# A minibinder at the surface of an EF-hand protein

The target is an EF-hand domain-containing protein from Rhodopseudomonas. The binding site spans several helices and neighbouring loops, mixing hydrophobic side chains with charged and polar groups.

Target sequence: MSMRARLAALTVVTILSTAAAAESPSLEHFLEQWDNDGDRAVTLAEIRQGREQRFFAFDTDANGYIDPQEYDRFDKVREAGIARFAPEDQDKIRQVAKGLTRAWNDTDGDGRVSRAEFLDGGETWLKALDKDGDGRVTIKDLS

The starting binder has 69 residues and three helices: QPPYMNPEEFEKIIDEIYEALIAGDKEKADKAIDKFVEWNFNKYMAMQGRRGRRRVRRRFRRAFRRFFF

Predicted complex (target, then binder):
């Protein structure tokens, strides 16, 4: 193995190590969607704001509920965003995104999701992700 | 019913975004997402009884594009 091949191997390892240490696809996807101020921590206020925006968008007829057909559209958008990632990353992203599912948010089981149910689901979602209980979701919670 | 409440038109926008993202077609995705942003902006302004403003539209674009990335 030549001296140049060893130097090239060290350079590739260094670049890969730097990338692996800084980023995971599931964390970066979550931060892109929910971290408003770029501090790489997601608070309950940020979760609530982003859920209000999503509820507004997908409650198409503005009746205060996301009905099953409206939720199907929300599901389709989420799956499109996930499908861009490698298969081995998709499972983790879906696991983190569990709090956006119909099953998570339809707490009274009537087949539709009220605004109150959807917003309350954000609080329970943050609690589930926030492993150290400090009220924020960070890289150590999603690793 | 009002255009911003027509579920078939909204469904077409969602389908365009889905297809563009799956195909990896960035230009097509950006155009379809802009339709989604404009739909929601018009809905908001109609519910508020206000005319559209460029600054408010730009804020909607920033907030609503994040749904897809």
């Amino acid at each position: 193995m030549s001296m140049r091949a060893r130097l090239a191997a060290l350079t590739v390892v260094t670049i890969l190590s730097t990338a692996a240490a800084a980023e995971s696809p599931s964390l970066e996807h979550f931060l892109e969607q929910w971290d408003n101020d770029g501090d790489r921590a997601v608070t309950l206020a940020e979760i609530r704001q982003g859920r209000e925006q999503r509820f507004f968008a997908f409650d198409t007829d503005a009746n205060g509920y996301i009905d099953p057909q409206e939720y199907d559209r929300f599901d389709k958008v989420r799956e499109a965003g996930i499908a861009r990632f490698a298969p081995e990353d998709q499972d983790k992203i879906r696991q983190v995104a569990k709090g956006l599912t119909r099953a998570w948010n339809d707490t009274d089981g009537d087949g539709r999701v009220s605004r109150a149910e959807f917003l309350d689901g954000g609080e329970t979602w943050l609690k589930a992700l926030d492993k150290d209980g400090d009220g924020r979701v960070t890289i150590k919670d999603l690793s | 019913q009002p255009p911003y409440m027509n579920p078939e038109e909204f469904e077409k926008i969602i389908d365009e975004i889905y297809e563009a993202l799956i195909a990896g077609d960035k230009e097509k995705a950006d155009k379809a997402i802009d339709k989604f942003v404009e739909w929601n902006f018009n809905k908001y302004m109609a519910m508020q009884g206000r005319r559209g403003r460029r600054r408010v539209r730009r804020r909607f674009r920033r907030a609503f594009r994040r749904f897809f990335f």

Every structure and change in binding described here is computed, not measured. Each mutant is built from and compared with the reference, the best design so far, and its replacements carry forward only if it becomes the new reference. Residues belong to the binder unless marked as the target's.

## Helix 1 and the chain ends

Ile22Leu alters a side chain that only grazes target Ala83. Predicted affinity is unchanged. Leucine makes the same marginal contact, so its different branching probably matters little.

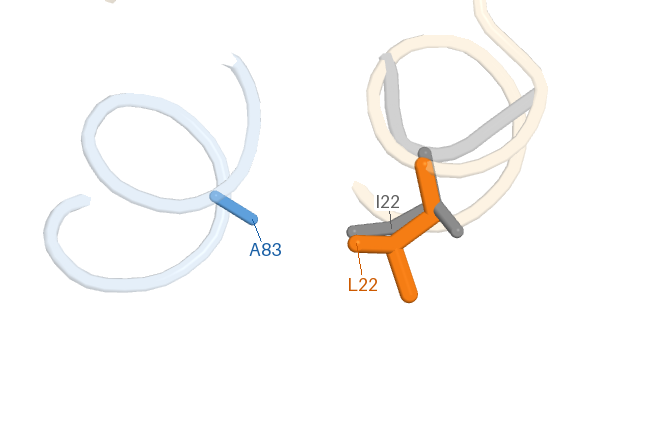
Ile22Leu beside target Ala83, with the old side chain gray, the new one orange and the target's residues blue. Throughout, dashed lines are the polar contacts of just the one model drawn; a bond that most other predictions lack is treated as absent in the text.

Glu11Asp shortens the acid that forms a salt bridge with target Arg73. Predicted affinity holds steady. Aspartate keeps the bridge and rests against the arginine, suggesting that either length serves.

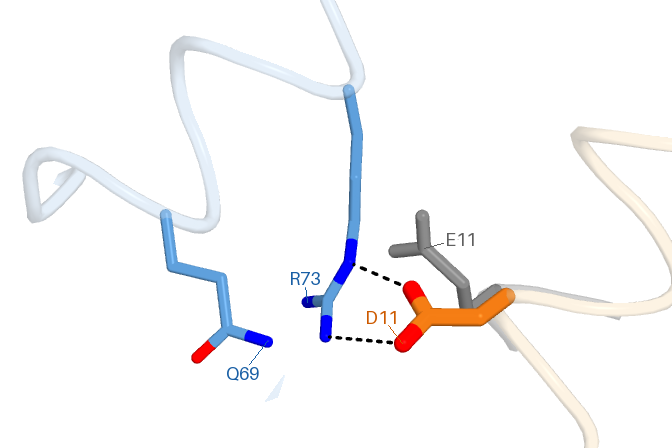
Glu11Asp with target Gln69 and Arg73.

Next come Met5Gln, Ala29Leu and Phe67Met. Met5 touches target Asp61, while Ala29 has no stable partner. Phe67 lies against target Gln53, Arg54 and Phe58, and its backbone hydrogen-bonds to target Gln33. Predicted affinity is about the same. Gln5 makes only glancing contact and Leu29 none that persists. Met67 loses target Phe58 but keeps the rest, perhaps enough to stand in for the ring.

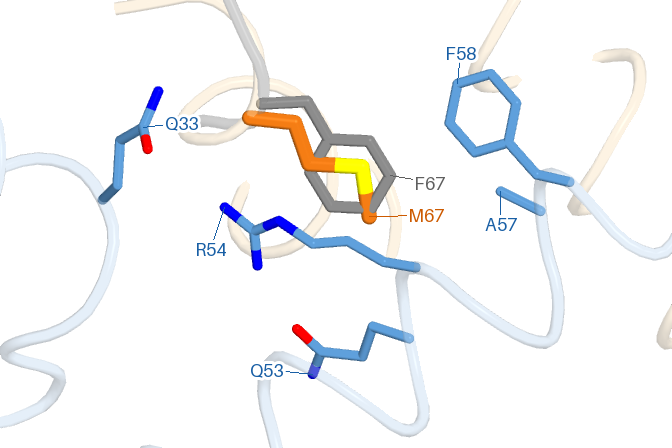
Phe67Met among target Gln33, Gln53, Arg54, Ala57 and Phe58.

Another mutant combines Tyr4Phe, Glu11Arg, Ala63Gly and Phe69Tyr. Tyr4 skims target Thr60, Glu11 pairs with target Arg73, Ala63 brushes target Gln53, and the Phe69 backbone hydrogen-bonds to target His29 and Arg84. Predicted affinity stays level. Phe4 has no lasting contact and Gly63 remains marginal. Arg11 touches target Arg73 without a salt bridge, Tyr69 loses the backbone bonds, and Asp15 loses its bridge to target Lys76. These polar links appear dispensable here, though a new contact between Phe60 and target Phe56 may compensate.

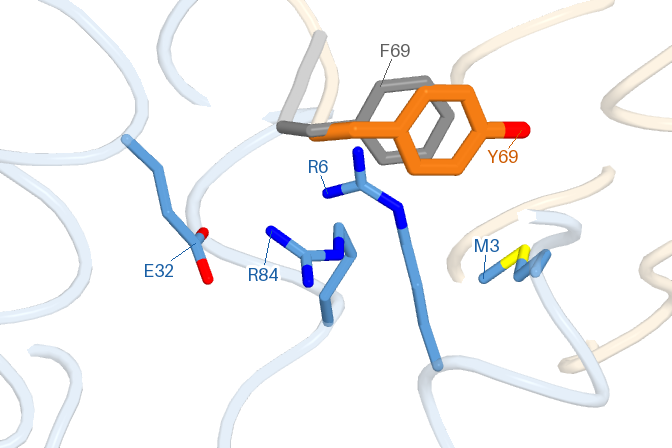
Phe69Tyr with target Met3, Arg6, Glu32 and Arg84.

Glu11Gln and Asp15Glu change the partners of target Arg73 and Lys76. With them, Leu21Ala trims a contact with target Ala80, and Phe67Leu removes the ring beside target Gln53, Arg54 and Phe58. No clear change in predicted affinity follows. Gln11 hydrogen-bonds to its arginine, Glu15 keeps its bridge and Ala21 still reaches its partner. Of the ring's neighbours, Leu67 retains only target Arg54, suggesting that an aromatic group is optional.

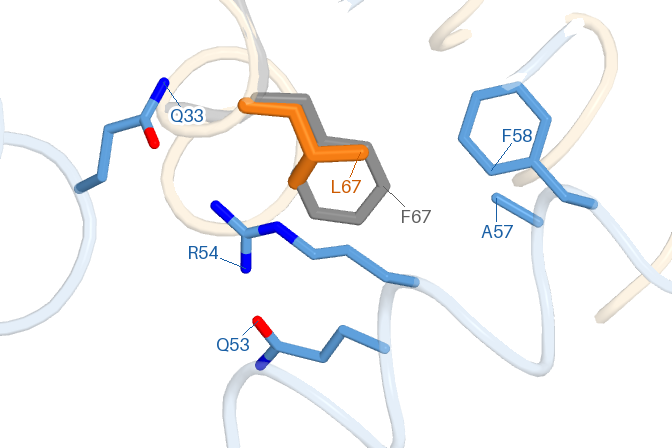
Phe67Leu among target Gln33, Gln53, Arg54, Ala57 and Phe58.

## Helices 2 and 3 around target Phe56

Lys43Met replaces a lysine that lies along target Phe56 and hydrogen-bonds to the backbone of target Phe56 and Asp59. Predicted affinity is far lower, and the binder cannot be placed reliably. Methionine mimics the lysine's hydrocarbon stem but cannot donate hydrogen bonds to backbone carbonyls, which likely explains the loss.

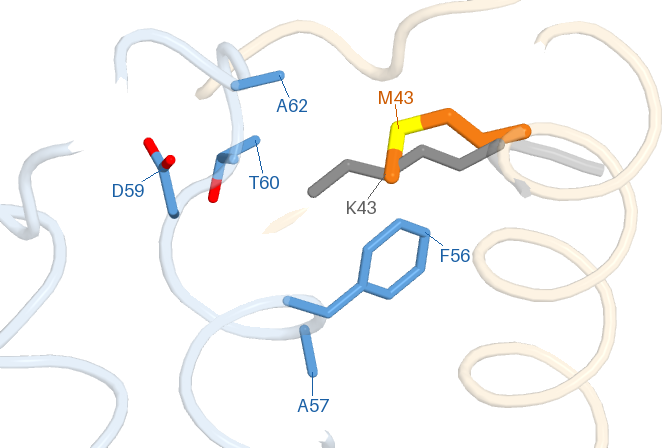
Lys43Met laid onto the reference pose, with target Phe56, Ala57, Asp59, Thr60 and Ala62.

One helical turn along, Met47Ile changes a residue touching target Phe56 and Ala62. Predicted affinity is essentially unaltered. Isoleucine hardly reaches either, so close packing here seems unnecessary.

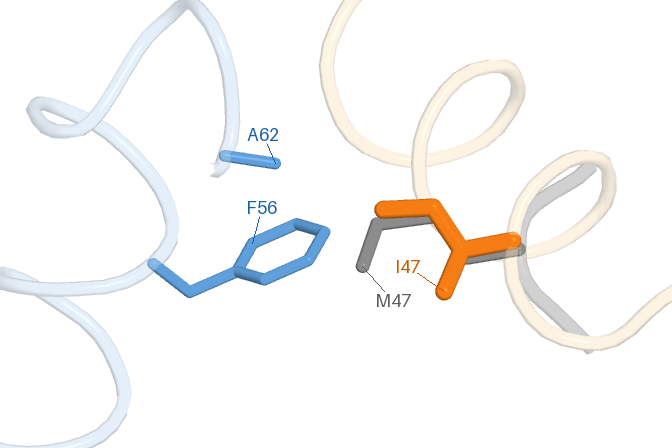
Met47Ile beside target Phe56 and Ala62.

Phe64Trp enlarges a ring resting on target Phe56 and Ala57. This lowers predicted affinity. Tryptophan adds target Gln53, but Phe67 loses that same contact and Phe69 its bond to target His29. The bigger ring may displace the binder's tail.

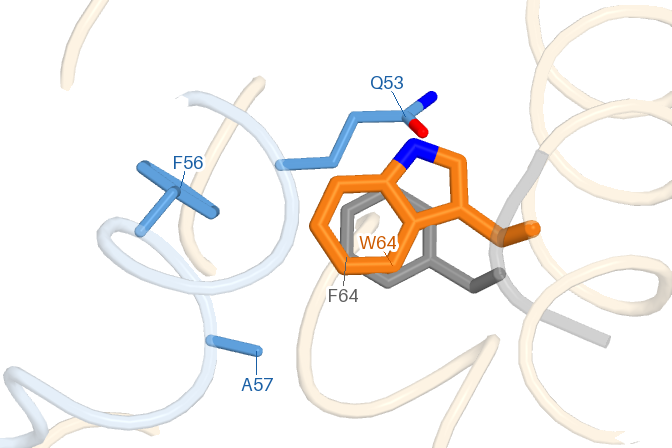
Phe64Trp with target Gln53, Phe56 and Ala57.

Met5Asn, Ile22Val and Arg66Gln arrive together. Met5 meets target Asp61, Ile22 grazes target Ala83, and Arg66 hydrogen-bonds to target Asn36 and the backbone of target Glu32 and Asp35. Predicted affinity is lower. Asn5 gains a bond to the target Asp61 backbone and Val22 stays peripheral, but Gln66 loses target Asp35 and Asn36. Arginine's reach and charge plausibly suit this acidic stretch, although its replacement is not tested alone.

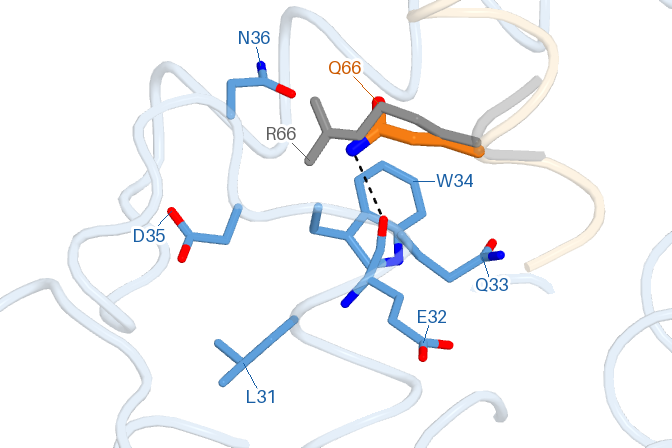
Arg66Gln beside target residues Leu31 through Asn36.

Lys43Glu reverses the charge of the lysine bonded to the backbone of target Phe56 and Asp59. The result is much lower predicted affinity. The binder adopts a different pose, with Glu43 touching target Phe56 but making neither bond. Like methionine, glutamate lacks the positive hydrogen-bond donor this site seems to need.

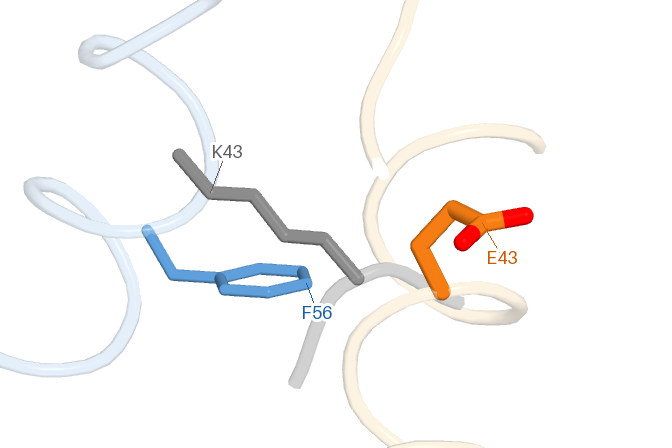
Lys43Glu near target Phe56, with the old binder laid onto the new pose.

Met5His, Asn40Met and Tyr44Ser change residues touching target Asp61, Ala57 and Phe56, respectively, while Phe69Glu changes the terminus bonded to target His29 and Arg84. Together they give lower predicted affinity. The pose shifts: His5 and Glu69 lose steady contact, Met40 keeps its partner, and Ser44 scarcely reaches target Phe56. Any of these replacements could contribute.

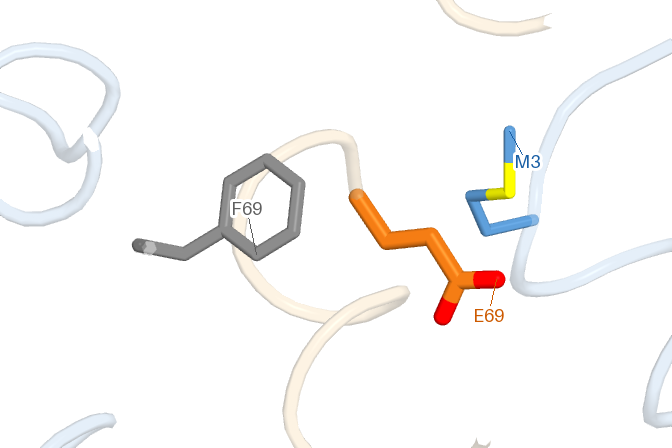
Phe69Glu near target Met3, with the old binder laid onto the new pose.

Tyr44Ser alone removes the ring lying against target Phe56. Predicted affinity is again lower. Serine still touches that residue, but the binder shifts, separating Phe10 from target Phe58 and Ile14 from target Val77. Tyrosine's bulk probably helps seat the whole binder.

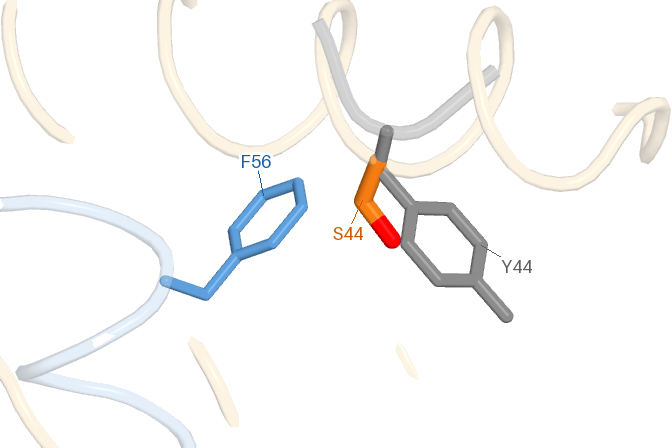
Tyr44Ser beside target Phe56.

## The target's Thr60 loop and the binder's tail

Trp39Phe shrinks a helix 2 residue with no stable target contact. Predicted affinity is higher, and this mutant becomes the reference. Phe39 now meets target Thr60, and Phe64 gains target Gln53. The smaller ring may let the binder settle more closely.

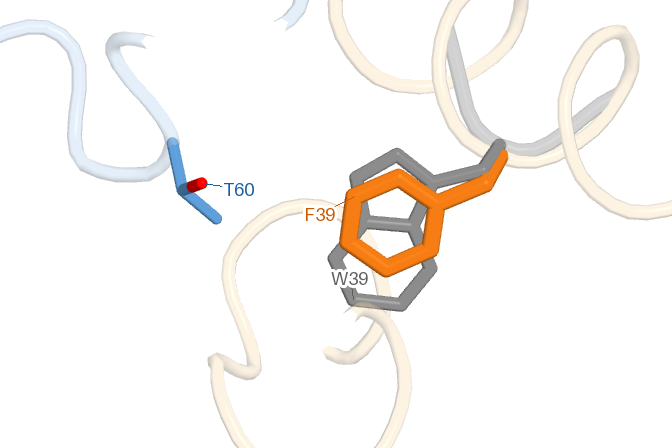
Trp39Phe beside target Thr60.

Met5Leu, Phe41Val and Phe69Gln follow. Met5 now only skims target Thr60, Asp61 and Ala62, Phe41 has no steady partner, and the Phe69 backbone bonds to target His29 and Arg84. With higher predicted affinity, this becomes the reference. Leu5 rests on target Asp61, Val41 stays out of contact, and Gln69 touches target Glu32 while keeping the bond to target Arg84. A polar terminus may suit these charged neighbours, but the credit cannot be divided.

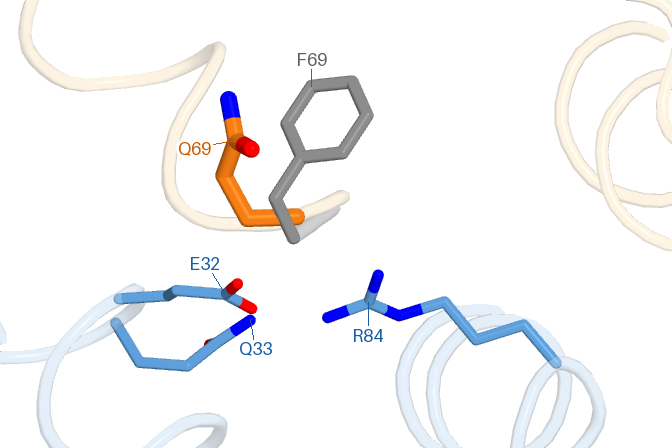
Phe69Gln with target Glu32, Gln33 and Arg84.

Pro7Glu puts an acid where proline lightly brushes target Thr60 and Arg73. Predicted affinity does not appreciably move. Glu7 contacts the threonine and forms a salt bridge with the arginine, but repulsion from nearby target Asp61 and Glu70 may cancel the benefit.

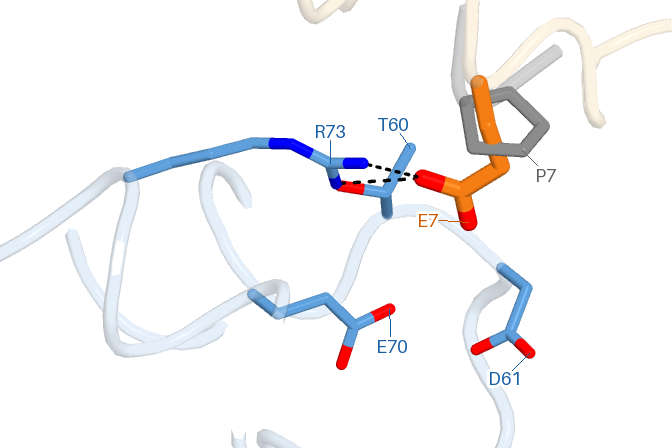
Pro7Glu among target Thr60, Asp61, Glu70 and Arg73.

The next mutant carries Glu11Asp, Ala63Ser, Phe64Tyr and Phe67Met. Glu11 pairs with target Arg73. The other three all touch target Gln53, with Phe64 also on target Ala57 and Phe67 on target Arg54 and Phe58. Predicted affinity is higher, making this the reference. Ser63 hydrogen-bonds to target Gln53 and Tyr64 to its backbone. Asp11 keeps its bridge, and Met67 retains target Arg54 and Phe58. Since Glu11Asp and Phe67Met appear in earlier neutral mutants, the new hydroxyls are the likelier cause, though neither is isolated.

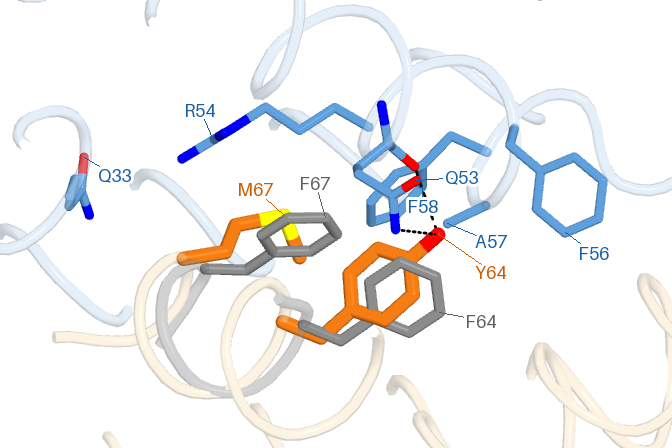
Phe67Met and Phe64Tyr with target Gln33, Gln53, Arg54, Phe56, Ala57 and Phe58.

## The surfaces around target Ala80 and Ala57

Tyr18Arg, Leu21Ile and Ile22Ala alter residues surrounding target Ala80. Tyr18 also touches target Lys76, and Leu21 target Arg84. Predicted affinity is far lower, and no dependable pose emerges to explain why. A positive charge near target Lys76 and reduced hydrophobic cover are both possible causes.

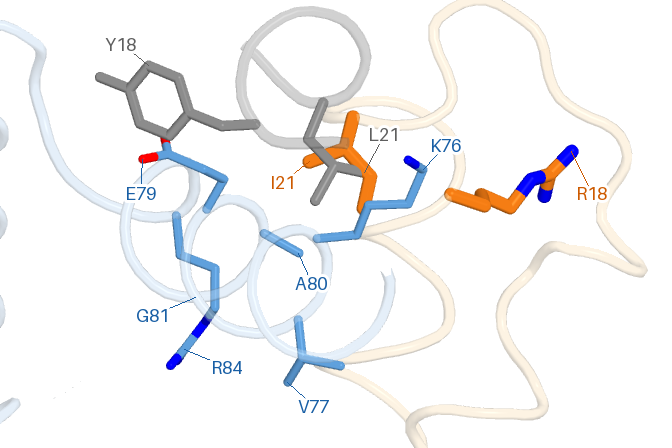
Leu21Ile and Tyr18Arg with target Lys76, Val77, Glu79, Ala80, Gly81 and Arg84.

Asp11Glu, Tyr18His, Asn40Tyr and Tyr64Phe are made together. Asp11 pairs with target Arg73, Tyr18 covers target Lys76 and Ala80, Asn40 meets target Ala57, and Tyr64 bonds to target Gln53. This mutant has much lower predicted affinity. Glu11 and His18 keep their partners, and Tyr40 adds target Phe56 and a bond to the target Ala57 backbone. However, Phe64 loses target Gln53, and Met47, Arg66 and Met67 also shed contacts. Bulky Tyr40 may wedge its neighbours away, though the other replacements could share responsibility.

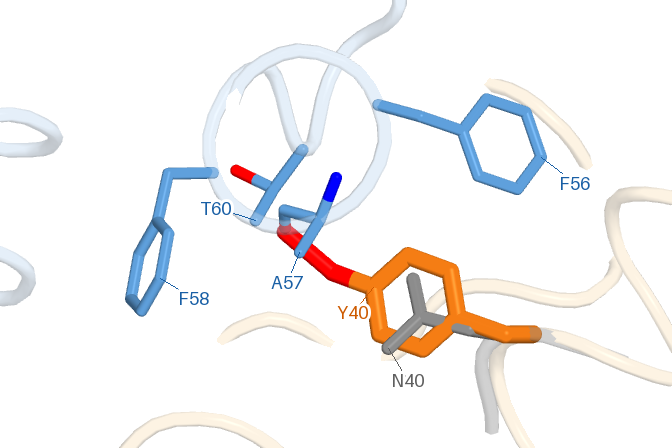
Asn40Tyr with target Phe56, Ala57, Phe58 and Thr60.

Asp15Glu, Phe36Ile and Met47Glu change, respectively, a salt bridge to target Lys76, a ring against target Ala57 and Phe58, and a contact with target Ala62. Predicted affinity comes out far lower. Glu15 keeps the bridge, but Ile36 loses steady contact, Glu47 only grazes the surface, and Tyr64 parts from target Gln53. Lost aromatic packing, a charge beside hydrophobic groups, or both may be responsible.

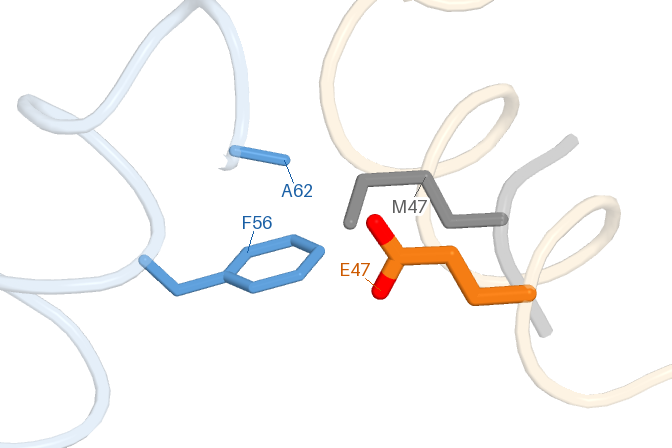
Met47Glu beside target Phe56 and Ala62.

## The interface as a whole

The best design carries Met5Leu, Glu11Asp, Trp39Phe, Phe41Val, Ala63Ser, Phe64Tyr, Phe67Met and Phe69Gln. Its predicted affinity is far higher than the starting binder's, and its interface is modelled with confidence.

Final sequence: QPPYLNPEEFDKIIDEIYEALIAGDKEKADKAIDKFVEFNVNKYMAMQGRRGRRRVRRRFRRSYRRMFQ

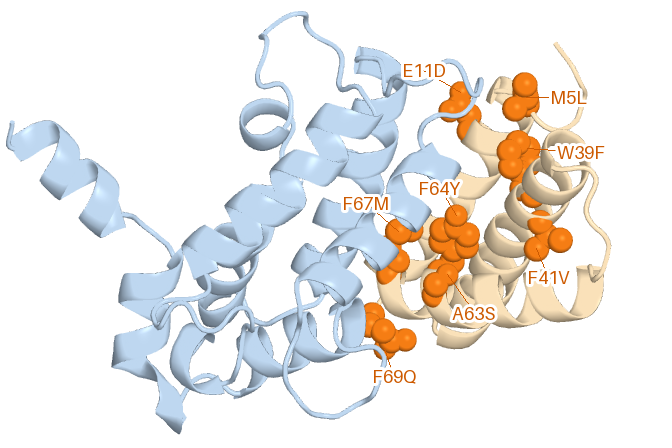
The final complex, with the target pale blue, the binder pale orange and side chains that differ from the start as orange spheres.

The predictions favor a binder anchored around target Phe56, with Lys43 donating hydrogen bonds to the target backbone and a large ring at position 44. They prefer phenylalanine to tryptophan at 39. Less directly, combined replacements support hydroxyls at 63 and 64 facing target Gln53, arginine at 66, an aromatic ring at 36, and hydrophobic cover of target Ala80 from Tyr18 and its neighbours. Positions 11 and 67 tolerate several side chains.

The predictions disfavor losing the donor at 43, shrinking 44 to serine and enlarging 64 to tryptophan. Replacing Tyr18, adding bulk at 40 and placing an acid at 47 are also suspect, though each occurs only alongside other changes. New contacts appear most useful when they leave the rest of the interface seated.